Q: The target is bacterial fumarate hydratase, class I, and the binder is a small single-chain protein.
Target sequence: MQPRTMVELAPESLYRDLTELSAHLYKKALTDLPPDVRSAVHRVAEQEVAGARRRLDVMVNSIDISDRTGIIVCQDTGICVFFVRLGTEFPVNGAKLINALRNGVALATKQHDLRSSIVHPITRENRQDNTGVGIPDVHVEFVDGSDELEILLVPKGSGSENMSYLKMLSPSEGITGVKRFVLDSVIDAGPRPCPPTVVGVGIGGTADLCAALAKKAILRPVGEPHPEPEIAAIEKQLLAAINETGIGPQGLGGNVTSFAVHVEYSATHISMNPVAVNIQCWRGERASATISTDGAVSYGY
Starting binder, the first working design: RLRFYRFLKYRLRYFIRNGDYNLDDKEDFEKFVEEFEEEMEEEREKSGDEEEYEELFSQFRRILRVYRKLLFDEDR

The two are predicted to dock like this:
């Protein structure tokens, strides 16, 4: 290979802008709940009565208070996970991009007095800025031919993330085994992920890819079934079963345990049958931005 | 209600872990259900709180029906 001089792919002002954008996404995710979540909470409140209805009414009220005041909906500020889709025609230094996202998390933590919850896993030392070794967790994929940078932030709450499940089923257990494992997982989780939940199911891959697919599945908006009809049918069947359990809002009984079940899958080895469950709490906190090469920014969820 | 939900969940997990059942096989599933319901009845007889345990047992039977419907019914 020929020796190469260092190429400056973007001005330093881009990385300062990305720092500010990352900070904005963190605050937005914690205070501006997605439209699909808002719609789901209202719809489910209509399906509940008595105590379950009152618990959903409290959830609706907390959203209204957050909208008026800018106060975060939940004191758990989560552990930040970024999903980045980097267009191949968007020039950026990847390491500087990741550093800007990290600096934005720290910036938002200071600016908004966010609870600091990220610690060293052994010593329990807290940097007081919601960052640490490997945190924020940044996942990057490339989009061929795109001139856009897409950033999605999920400040994943501990109550839901602690209810993560993975099992290496045998191939002979088939889809029946997958369905049983999903139901087992939701029943085991009970109230802890703060129902009503979104249940993300990953099928196939390797152990880590399977778990990643499950987390990706919770990010699909409520009301958007999988585009493949066979998968959408599995989602619908699982959702019906989960809601027949009676776990209900906050796990204190009711008609609706989950807003949705979403399934993602990948190919796997003929001798393997991995399944993972990732659960998202009723708040569904996420925020996104799309950045163009000319600096234009479009925010979303 | 929360204390009693934890009790049910713990007993279900223990029974699944310590049983020699293939729960993907309908015959084994039904055997599991029968044996677990016998254990639940023994717990009710030991309890001084019959009314609370009737509600617990009703909720547990509901969950077993959900499993049966999901795993073995014609609809799937």
């Amino acid at each position: 290979m020929q020796p190469r001089t260092m190429v400056e792919l973007a001005p330093e002002s881009l990385y300062r802008d990305l720092t500010e954008l990352s900070a904005h996404l963190y605050k937005k995710a914690l205070t501006d709940l997605p439209p699909d979540v808002r719609s789901a909470v209202h719809r489910v409140a209509e399906q509940e009565v008595a105590g379950a209805r009152r618990r959903l009414d409290v959830m609706v009220n907390s959203i209204d208070i957050s909208d008026r005041t800018g106060i975060i909906v939940c004191q758990d500020t989560g552990i930040c996970v970024f999903f980045v889709r980097l267009g191949t025609e968007f020039p950026v230094n990847g390491a500087k991009l990741i550093n800007a996202l990290r600096n934005g998390v720290a910036l938002a933590t200071k600016q908004h007095d966010l609870r600091s919850s990220i610690v060293h896993p052994i010593t329990r030392e807290n940097r007081q800025d919601n960052t640490g070794v490997g945190i924020p967790d940044v996942h990057v994929e490339f989009v061929d031919g795109s001139d856009e940078l897409e950033i999605l932030l999920v400040p994943k709450g501990s109550g839901s993330e602690n209810m993560s499940y993975l099992k290496m089923l045998s191939p002979s257990e088939g889809i029946t085994g997958v369905k049983r494992f999903v139901l087992d997982s939701v029943i085991d989780a009970g109230p802890r992920p703060c129902p009503p939940t979104v249940v993300g199911v990953g099928i196939g891959g390797t152990a880590d890819l399977c778990a990643a697919l499950a987390k990706k599945a919770i990010l699909r908006p409520v009301g958007e079934p999988h585009p493949e009809p066979e998968i959408a049918a599995i989602e619908k069947q699982l959702l019906a079963a989960i809601n027949e359990t009676g776990i209900g809002p906050q796990g204190l009984g009711g008609n609706v345990t989950s807003f949705a079940v979403h399934v993602e899958y990948s190919a796997t080895h003929i001798s393997m049958n991995p399944v993972a469950v990732n659960i998202q709490c009723w708040r569904g906190e996420r925020a996104s931005a799309t950045i163009s090469t000319d600096g234009a920014v479009s925010y979303g969820y | 209600r929360l204390r009693f939900y934890r009790f049910l969940k713990y007993r279900l997990r223990y029974f699944i872990r310590n049983g020699d059942y293939n729960l993907d096989d309908k015959e084994d599933f039904e055997k599991f259900v029968e044996e677990f319901e016998e254990e639940m009845e023994e717990e009710r007889e030991k309890s001084g709180d019959e009314e609370e345990y009737e509600e617990l047992f009703s909720q547990f039977r509901r969950i077993l029906r959900v499993y049966r419907k999901l795993l073995f019914d014609e609809d799937r």
Structures and binding outcomes alike are computed estimates here, and only experiments could confirm them. Take Tyr5 to Gly in helix 1 with Arg76 to Phe in the C-terminal loop. Is it correct to say that this mutant outperforms the working design in binding the target?

A: Correct; it is predicted to outperform it, and both mutations are carried forward. Tyr5 lay against the target's Gly190 and Pro191, and Gly5 gives that up. Arg76 had only a backbone hydrogen bond to the target's Gln237, whereas Phe76 packs its ring on Gln237, Ala240, Ala241 and Glu244. A large aromatic side chain probably suits this alanine-containing surface better, though the two mutations were not separated.

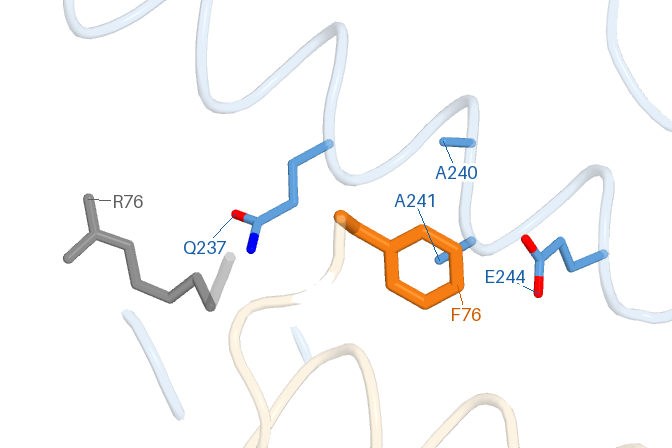
Arg76 to Phe, with the old side chain in gray, the new one in orange and the target's Gln237, Ala240, Ala241 and Glu244 in blue. The close-ups each come from a single predicted structure, whose polar contacts are dashed; the discussion ignores those that don't recur across predictions.

Q: Rate Ile63 to Thr plus Leu71 to Tyr, both in helix 3, as positive, negative or null for affinity.

A: Negative, most likely, so the working design stays as it was. Ile63 packs on the target's Ile187 and Thr245. Thr63 still touches Ile187, and its side chain hydrogen-bonds to the backbone of Thr245. Tyr71 rests on Arg180 just as Leu71 did, but neighboring Leu70 loses Lys179. Thr63 may simply be less at home beside greasy Ile187. The contacts explain little more, since a few are even gained nearby.

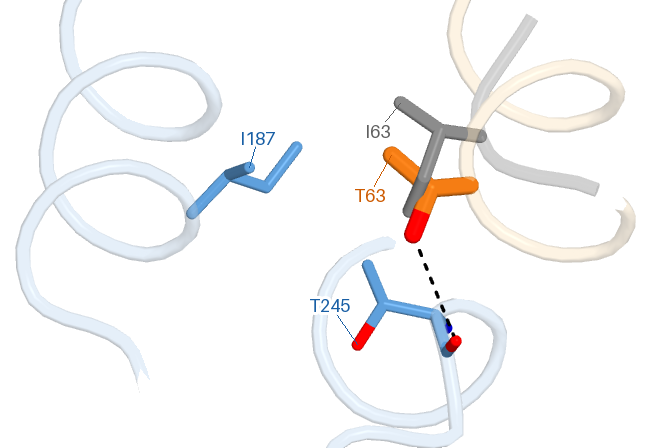
Ile63 to Thr beside the target's Ile187 and Thr245.

Q: Suppose Lys9 to His, Asp24 to Asn, Leu70 to Met and Leu71 to Pro were present, touching helix 1, a loop and helix 3. Would this binder become a poorer binder of the target?

A: Yes, a poorer one by prediction, and none of the four is kept. In the working design, Lys9 pairs with the target's Asp188. Asp24 forms a salt bridge with Arg180 but sits near the like charge of Glu173. Leu70 packs on Lys179, Leu183, Gln237, Leu238 and Ala241, and Leu71 on Arg180. The mutant's placement is too uncertain to read new contacts. Proline tends to disrupt helices, so Pro71 is one plausible culprit among four.

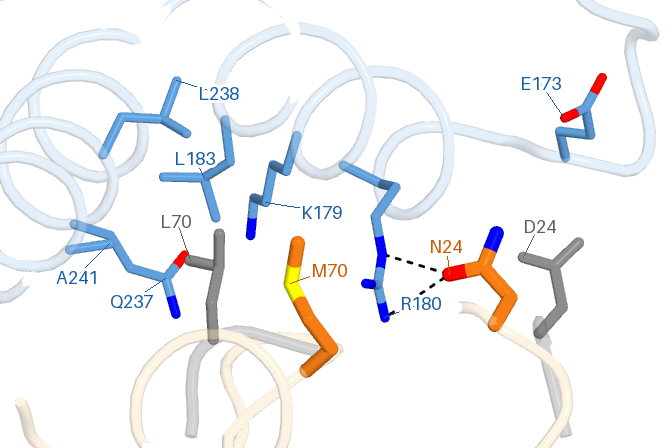
Leu70 to Met and Asp24 to Asn, with the target's Glu173, Lys179, Arg180, Leu183, Gln237, Leu238 and Ala241.

Q: Now Ile16 to Thr in helix 1, with Asp24 to Asn again in its loop. Does this mutant outperform the working design?

A: Yes, that is the expected result, and it becomes the new working design. Residue 16 has no steady contact before or after. Asn24 hydrogen-bonds to both Glu173 and Arg180 of the target and packs on Thr176. Losing the negative charge beside Glu173 is a likely benefit. The binder also shifts, and Leu71 now reaches Thr176 and Lys179 as well as Arg180, so the gain cannot be pinned on residue 24 alone.

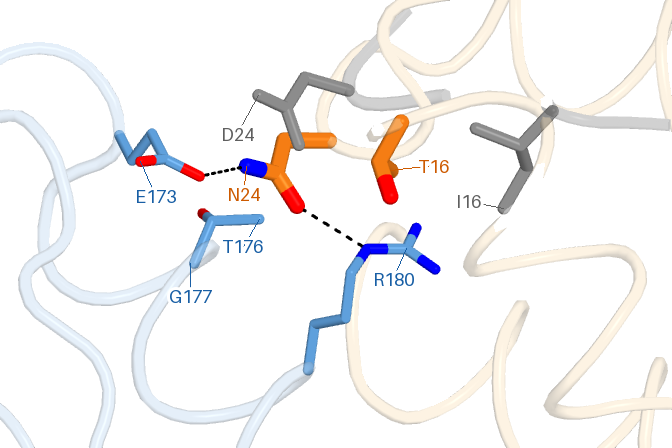
Asp24 to Asn and Ile16 to Thr near the target's Glu173, Thr176, Gly177 and Arg180.

Q: How would you rate Leu2 to His, Phe4 to Leu and Leu23 to Arg: positive, negative or null?

A: Strongly negative, most likely, and the working design stands. Leu2, in the N-terminal loop, packs on the target's Pro191 and Gly251, and His2 holds neither. Residue 4, in helix 1, makes no steady contact either way. In the loop before helix 2, Leu23 has a backbone hydrogen bond to Arg180. Arg23 loses it and lies against Arg180, positive charge facing positive charge. That repulsion probably contributes, alongside the loss at residue 2.

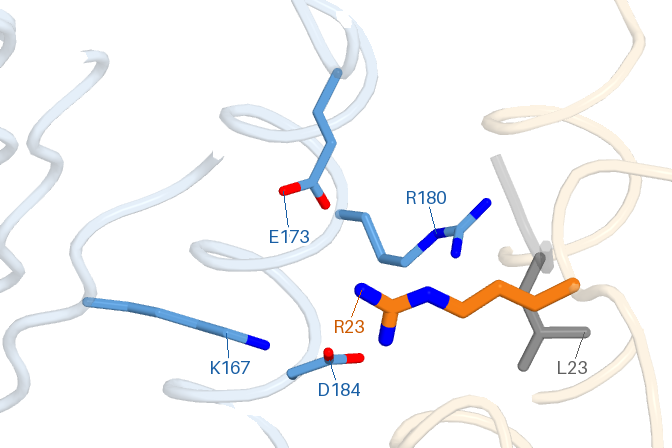
Leu23 to Arg, with the target's Lys167, Glu173, Arg180 and Asp184.

Q: Suppose the mutations were Leu23 to Lys, Phe29 to Leu in helix 2, Leu71 to Ile and Phe76 to Met. Would the binder become poorer?

A: Yes, much poorer according to the model, so all four are dropped. Lys23 packs on the target's Arg180 but comes near Lys167, another positive charge. Phe29 only grazed Arg180, and Leu29 does not touch it. Ile71 keeps Thr176 and Arg180 but loses Lys179. Met76 loses the whole patch that Phe76 covered, from Gln237 to Glu244. Losing that aromatic packing is a likely part of the cost, but the mutations came together.

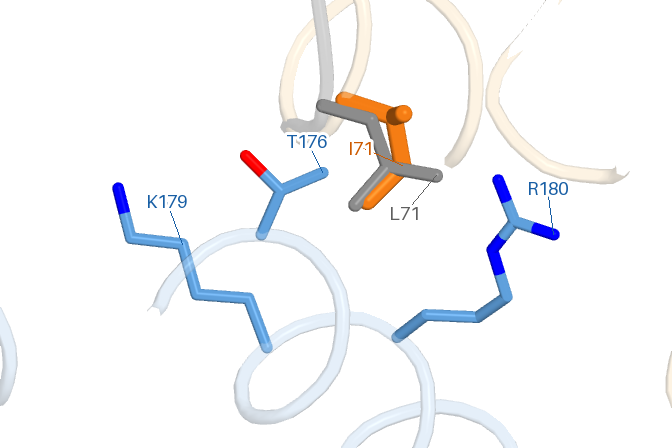
Leu71 to Ile against the target's Thr176, Lys179 and Arg180.

Q: Is it correct to say that Asn24 to Glu with Arg62 to Ser, the latter in helix 3, outperforms the working design?

A: Incorrect; it is predicted to underperform badly, and Asn24 and Arg62 remain. Glu24 gains a salt bridge with the target's Arg180 but gives up Glu173 and Thr176. Arg62's side chain hydrogen-bonds to the backbone of Glu244 and packs on Thr245, while the short Ser62 scarcely reaches either. The pose also shifts, and Leu70 loses Gln237, Leu238 and Ala241. An acid at 24 probably sits poorly near Glu173, but Ser62 may matter as much.

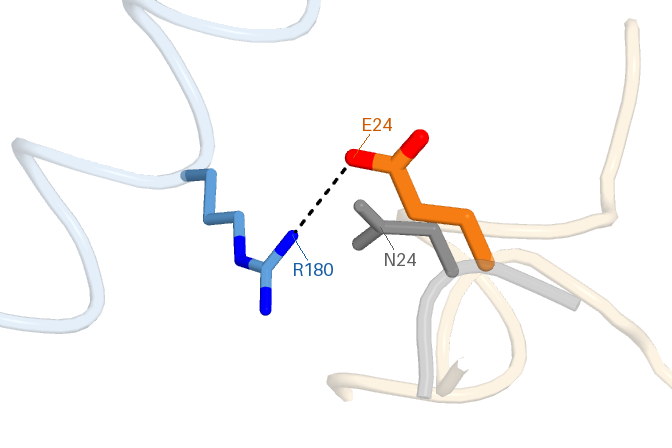
Asn24 to Glu beside the target's Arg180.

Q: Rate Val66 to Gln with Leu71 to Met, both in helix 3.

A: Negative by a wide margin, most likely; neither is adopted. Val66 packs on the target's Leu183, Ala241, Glu244 and Thr245, and Gln66 keeps only Ala241 and Glu244. Met71 holds Thr176 and Arg180 but not Lys179. The binder shifts, and Lys69 loses its salt bridge with Glu244. A polar side chain at 66 is probably a poor match for Leu183, though Met71 shares the suspicion.

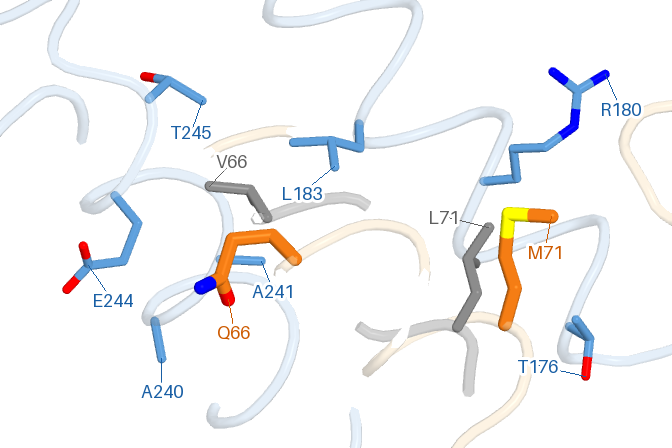
Val66 to Gln and Leu71 to Met, with the target's Thr176, Arg180, Leu183, Ala240, Ala241, Glu244 and Thr245.

Q: Suppose Leu2 to Glu, Leu23 to Glu and Ile63 to Tyr were present. A poorer binder, or a better one?

A: A poorer one, by prediction, and the working design is unchanged. Glu2 loses the target's Pro191 and Gly251, and Glu23 loses the backbone hydrogen bond to Arg180. Tyr63 still packs on Ile187 and Thr245. In the shifted pose, Asn24 no longer reaches Glu173 or Thr176, while Arg13 gains a salt bridge with Asp188. The weakened contacts of the loop at 23 and 24 may explain the loss, but three mutations are entangled.

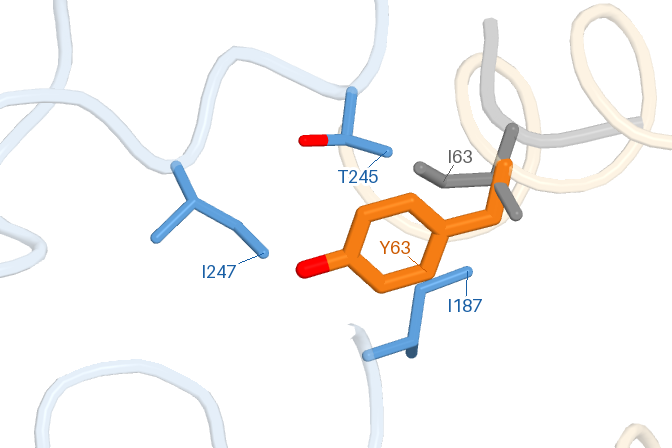
Ile63 to Tyr near the target's Ile187, Thr245 and Ile247.

Q: Does a mutant with Lys9 to Met in helix 1 and Ile63 to Val in helix 3 outperform the working design?

A: It does, according to the predictions, and both mutations are carried forward. Lys9 packed on the target's Asp188 alone, while Met9 packs on Asp184, Ile187 and Asp188. Val63 keeps Ile187 but releases Thr245. Leu23 now packs on Arg180, and Tyr67 loses Ile187. Met9's uncharged, flexible chain probably suits Ile187 better than lysine did, though Val63 could also contribute.

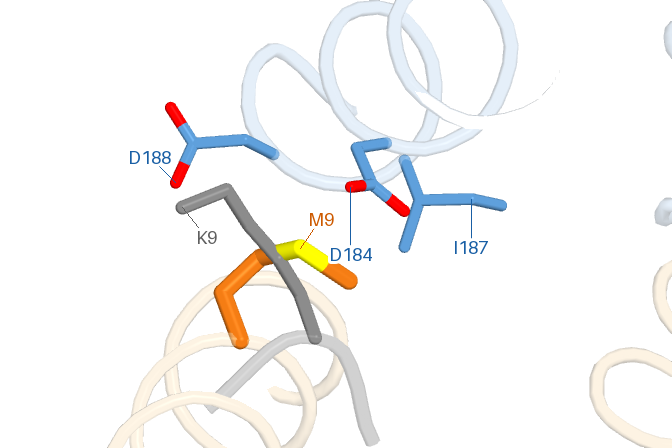
Lys9 to Met against the target's Asp184, Ile187 and Asp188.

Q: Positive, negative or null: Leu2 to Pro in the N-terminal loop, Leu12 to Ile in helix 1 and Gly48 to Glu in a loop?

A: Positive, most likely, making this the new working design. The contacts do not explain why. Leu2 packed on the target's Pro191, and Pro2 touches nothing steadily. Residue 12 makes only glancing contact, first with Asp184 and then with Arg180, and residue 48 has no steady contact in either form. Proline may stiffen the loop, but that is a guess, and any of the three could be responsible.

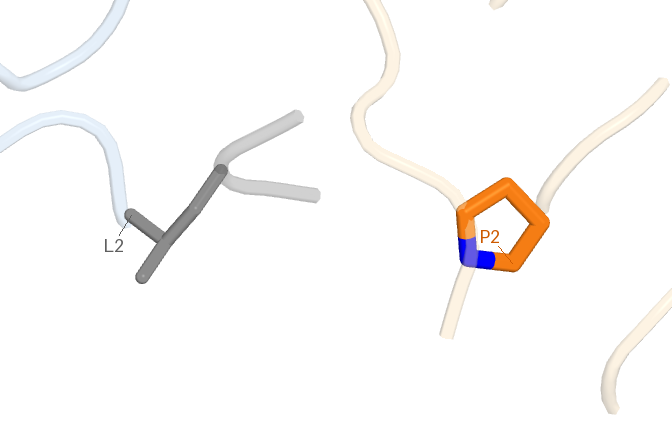
Leu2 to Pro, with no target residue close enough to be drawn.

Q: Suppose Leu23 to Glu returned, this time with Leu71 to Thr. Would that make a poorer binder?

A: Yes, a far poorer one in the model, so both leucines stay. Glu23 packs on the target's Arg180 and adds a salt bridge to it. Thr71 hydrogen-bonds to Arg180 but loses the packing on Thr176 and Lys179. The pose shifts, Asn24 loses Glu173, and Val63 loses Ile187. The smaller, more polar Thr71 probably fills its site poorly, and the new salt bridge evidently does not compensate.

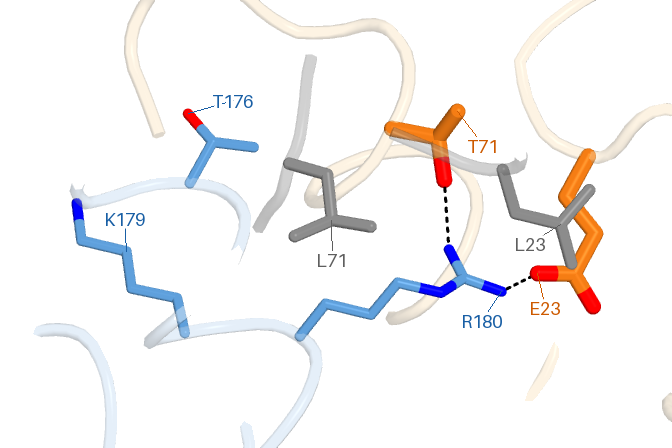
Leu71 to Thr and Leu23 to Glu, with the target's Thr176, Lys179 and Arg180.

Q: Next come Arg3 to Gly near the N-terminus, Phe4 to Met and Arg13 to Glu in helix 1, and Glu74 to Asn in the C-terminal loop. Is it correct that this mutant outperforms the working design?

A: Correct, by prediction, and all four are carried forward. Residues 3, 4 and 13 have no steady contact with the target before or after. Glu74 only brushed Gln237, whereas Asn74 hydrogen-bonds to it. Arg6 also comes to pack on Asp188. The new hydrogen bond is the clearest visible reason, but the other three mutations cannot be ruled out.

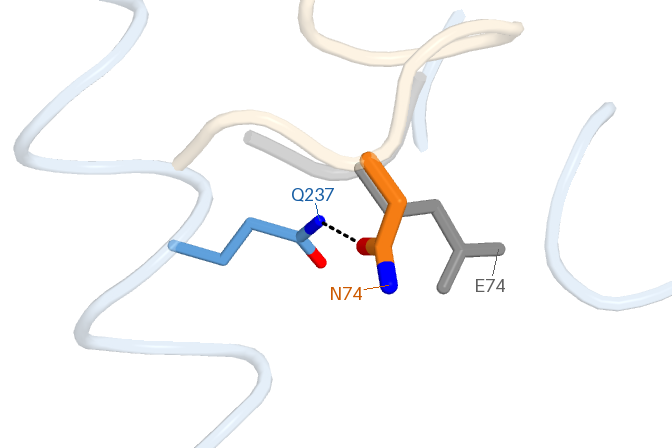
Glu74 to Asn beside the target's Gln237.

Q: Rate Arg62 to Leu plus Tyr67 to Asp, both in helix 3.

A: Strongly negative, most likely, and the working design keeps Arg62 and Tyr67. Arg62 hydrogen-bonds to the backbone of the target's Glu244 and packs on Thr245. Tyr67 packs on Arg180, Leu183 and Asp184, and hydrogen-bonds to Asp184's side chain and backbone. The mutant has no reliable placement, so its contacts cannot be read. Asp67 would trade an aromatic ring for a negative charge where the target already has Asp184, a probable liability; Leu62's share is unknown.

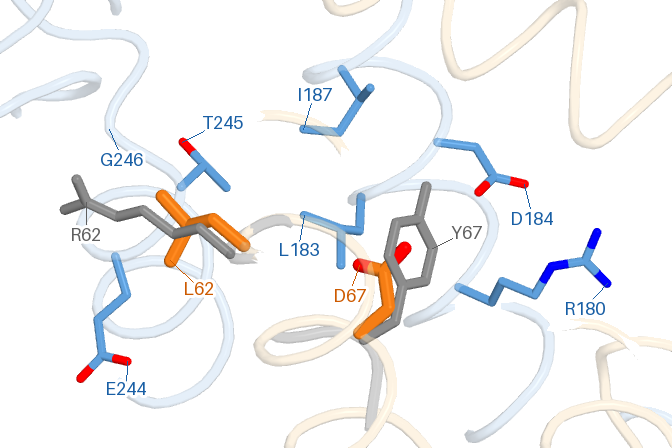
Tyr67 to Asp and Arg62 to Leu, with the target's Arg180, Leu183, Asp184, Ile187, Glu244, Thr245 and Gly246.

Q: Which design ends up best?

A: The one formed by Arg3 to Gly, Phe4 to Met, Arg13 to Glu and Glu74 to Asn on top of the earlier accepted mutations. It is predicted to bind far better than the starting binder.
Final design: RPGMGRFLMYRIEYFTRNGDYNLNDKEDFEKFVEEFEEEMEEEREKSEDEEEYEELFSQFRRVLRVYRKLLFDNDF

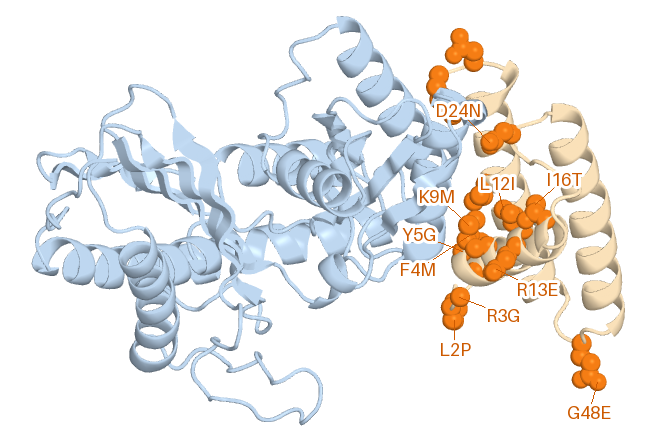
The whole final complex, with the target in pale blue, the binder in pale orange and the side chains that differ from the start as orange spheres.

Q: What, then, does this target want from a binder?

A: The predictions favor a greasy helix 3 with polar contacts around it. Val66 and Leu70 cover Leu183 and Ala241, and Leu71 covers Thr176, Lys179 and Arg180. Every replacement tried at 71 (Tyr, Pro, Ile, Met, Thr) came in a losing mutant, though never alone. Position 63 favors a compact hydrophobic residue on Ile187, with Val in the best design. Tyr67 offers both a ring and hydrogen bonds to Asp184, and Arg62 holds the Glu244 backbone; neither should be given up lightly. Lys69 pairs with Glu244 and Arg6 with Asp188, but neither was varied.

Elsewhere, Met9 suits the patch around Ile187, Phe76 suits the one around Ala240 and Ala241, and Asn74 suits Gln237. At 24, neutral Asn can satisfy both Glu173 and Arg180. At 23, Leu is favored: Arg, Lys and Glu appeared only in losing mutants. The things to avoid are charge at 23, an acid at 24 or 67, a polar side chain at 66 and proline within helix 3. Most of these mutations were tested in company, so each is a lead rather than a rule. The gains that came with changes at 2, 3, 4, 13 and 48 remain unexplained by contacts.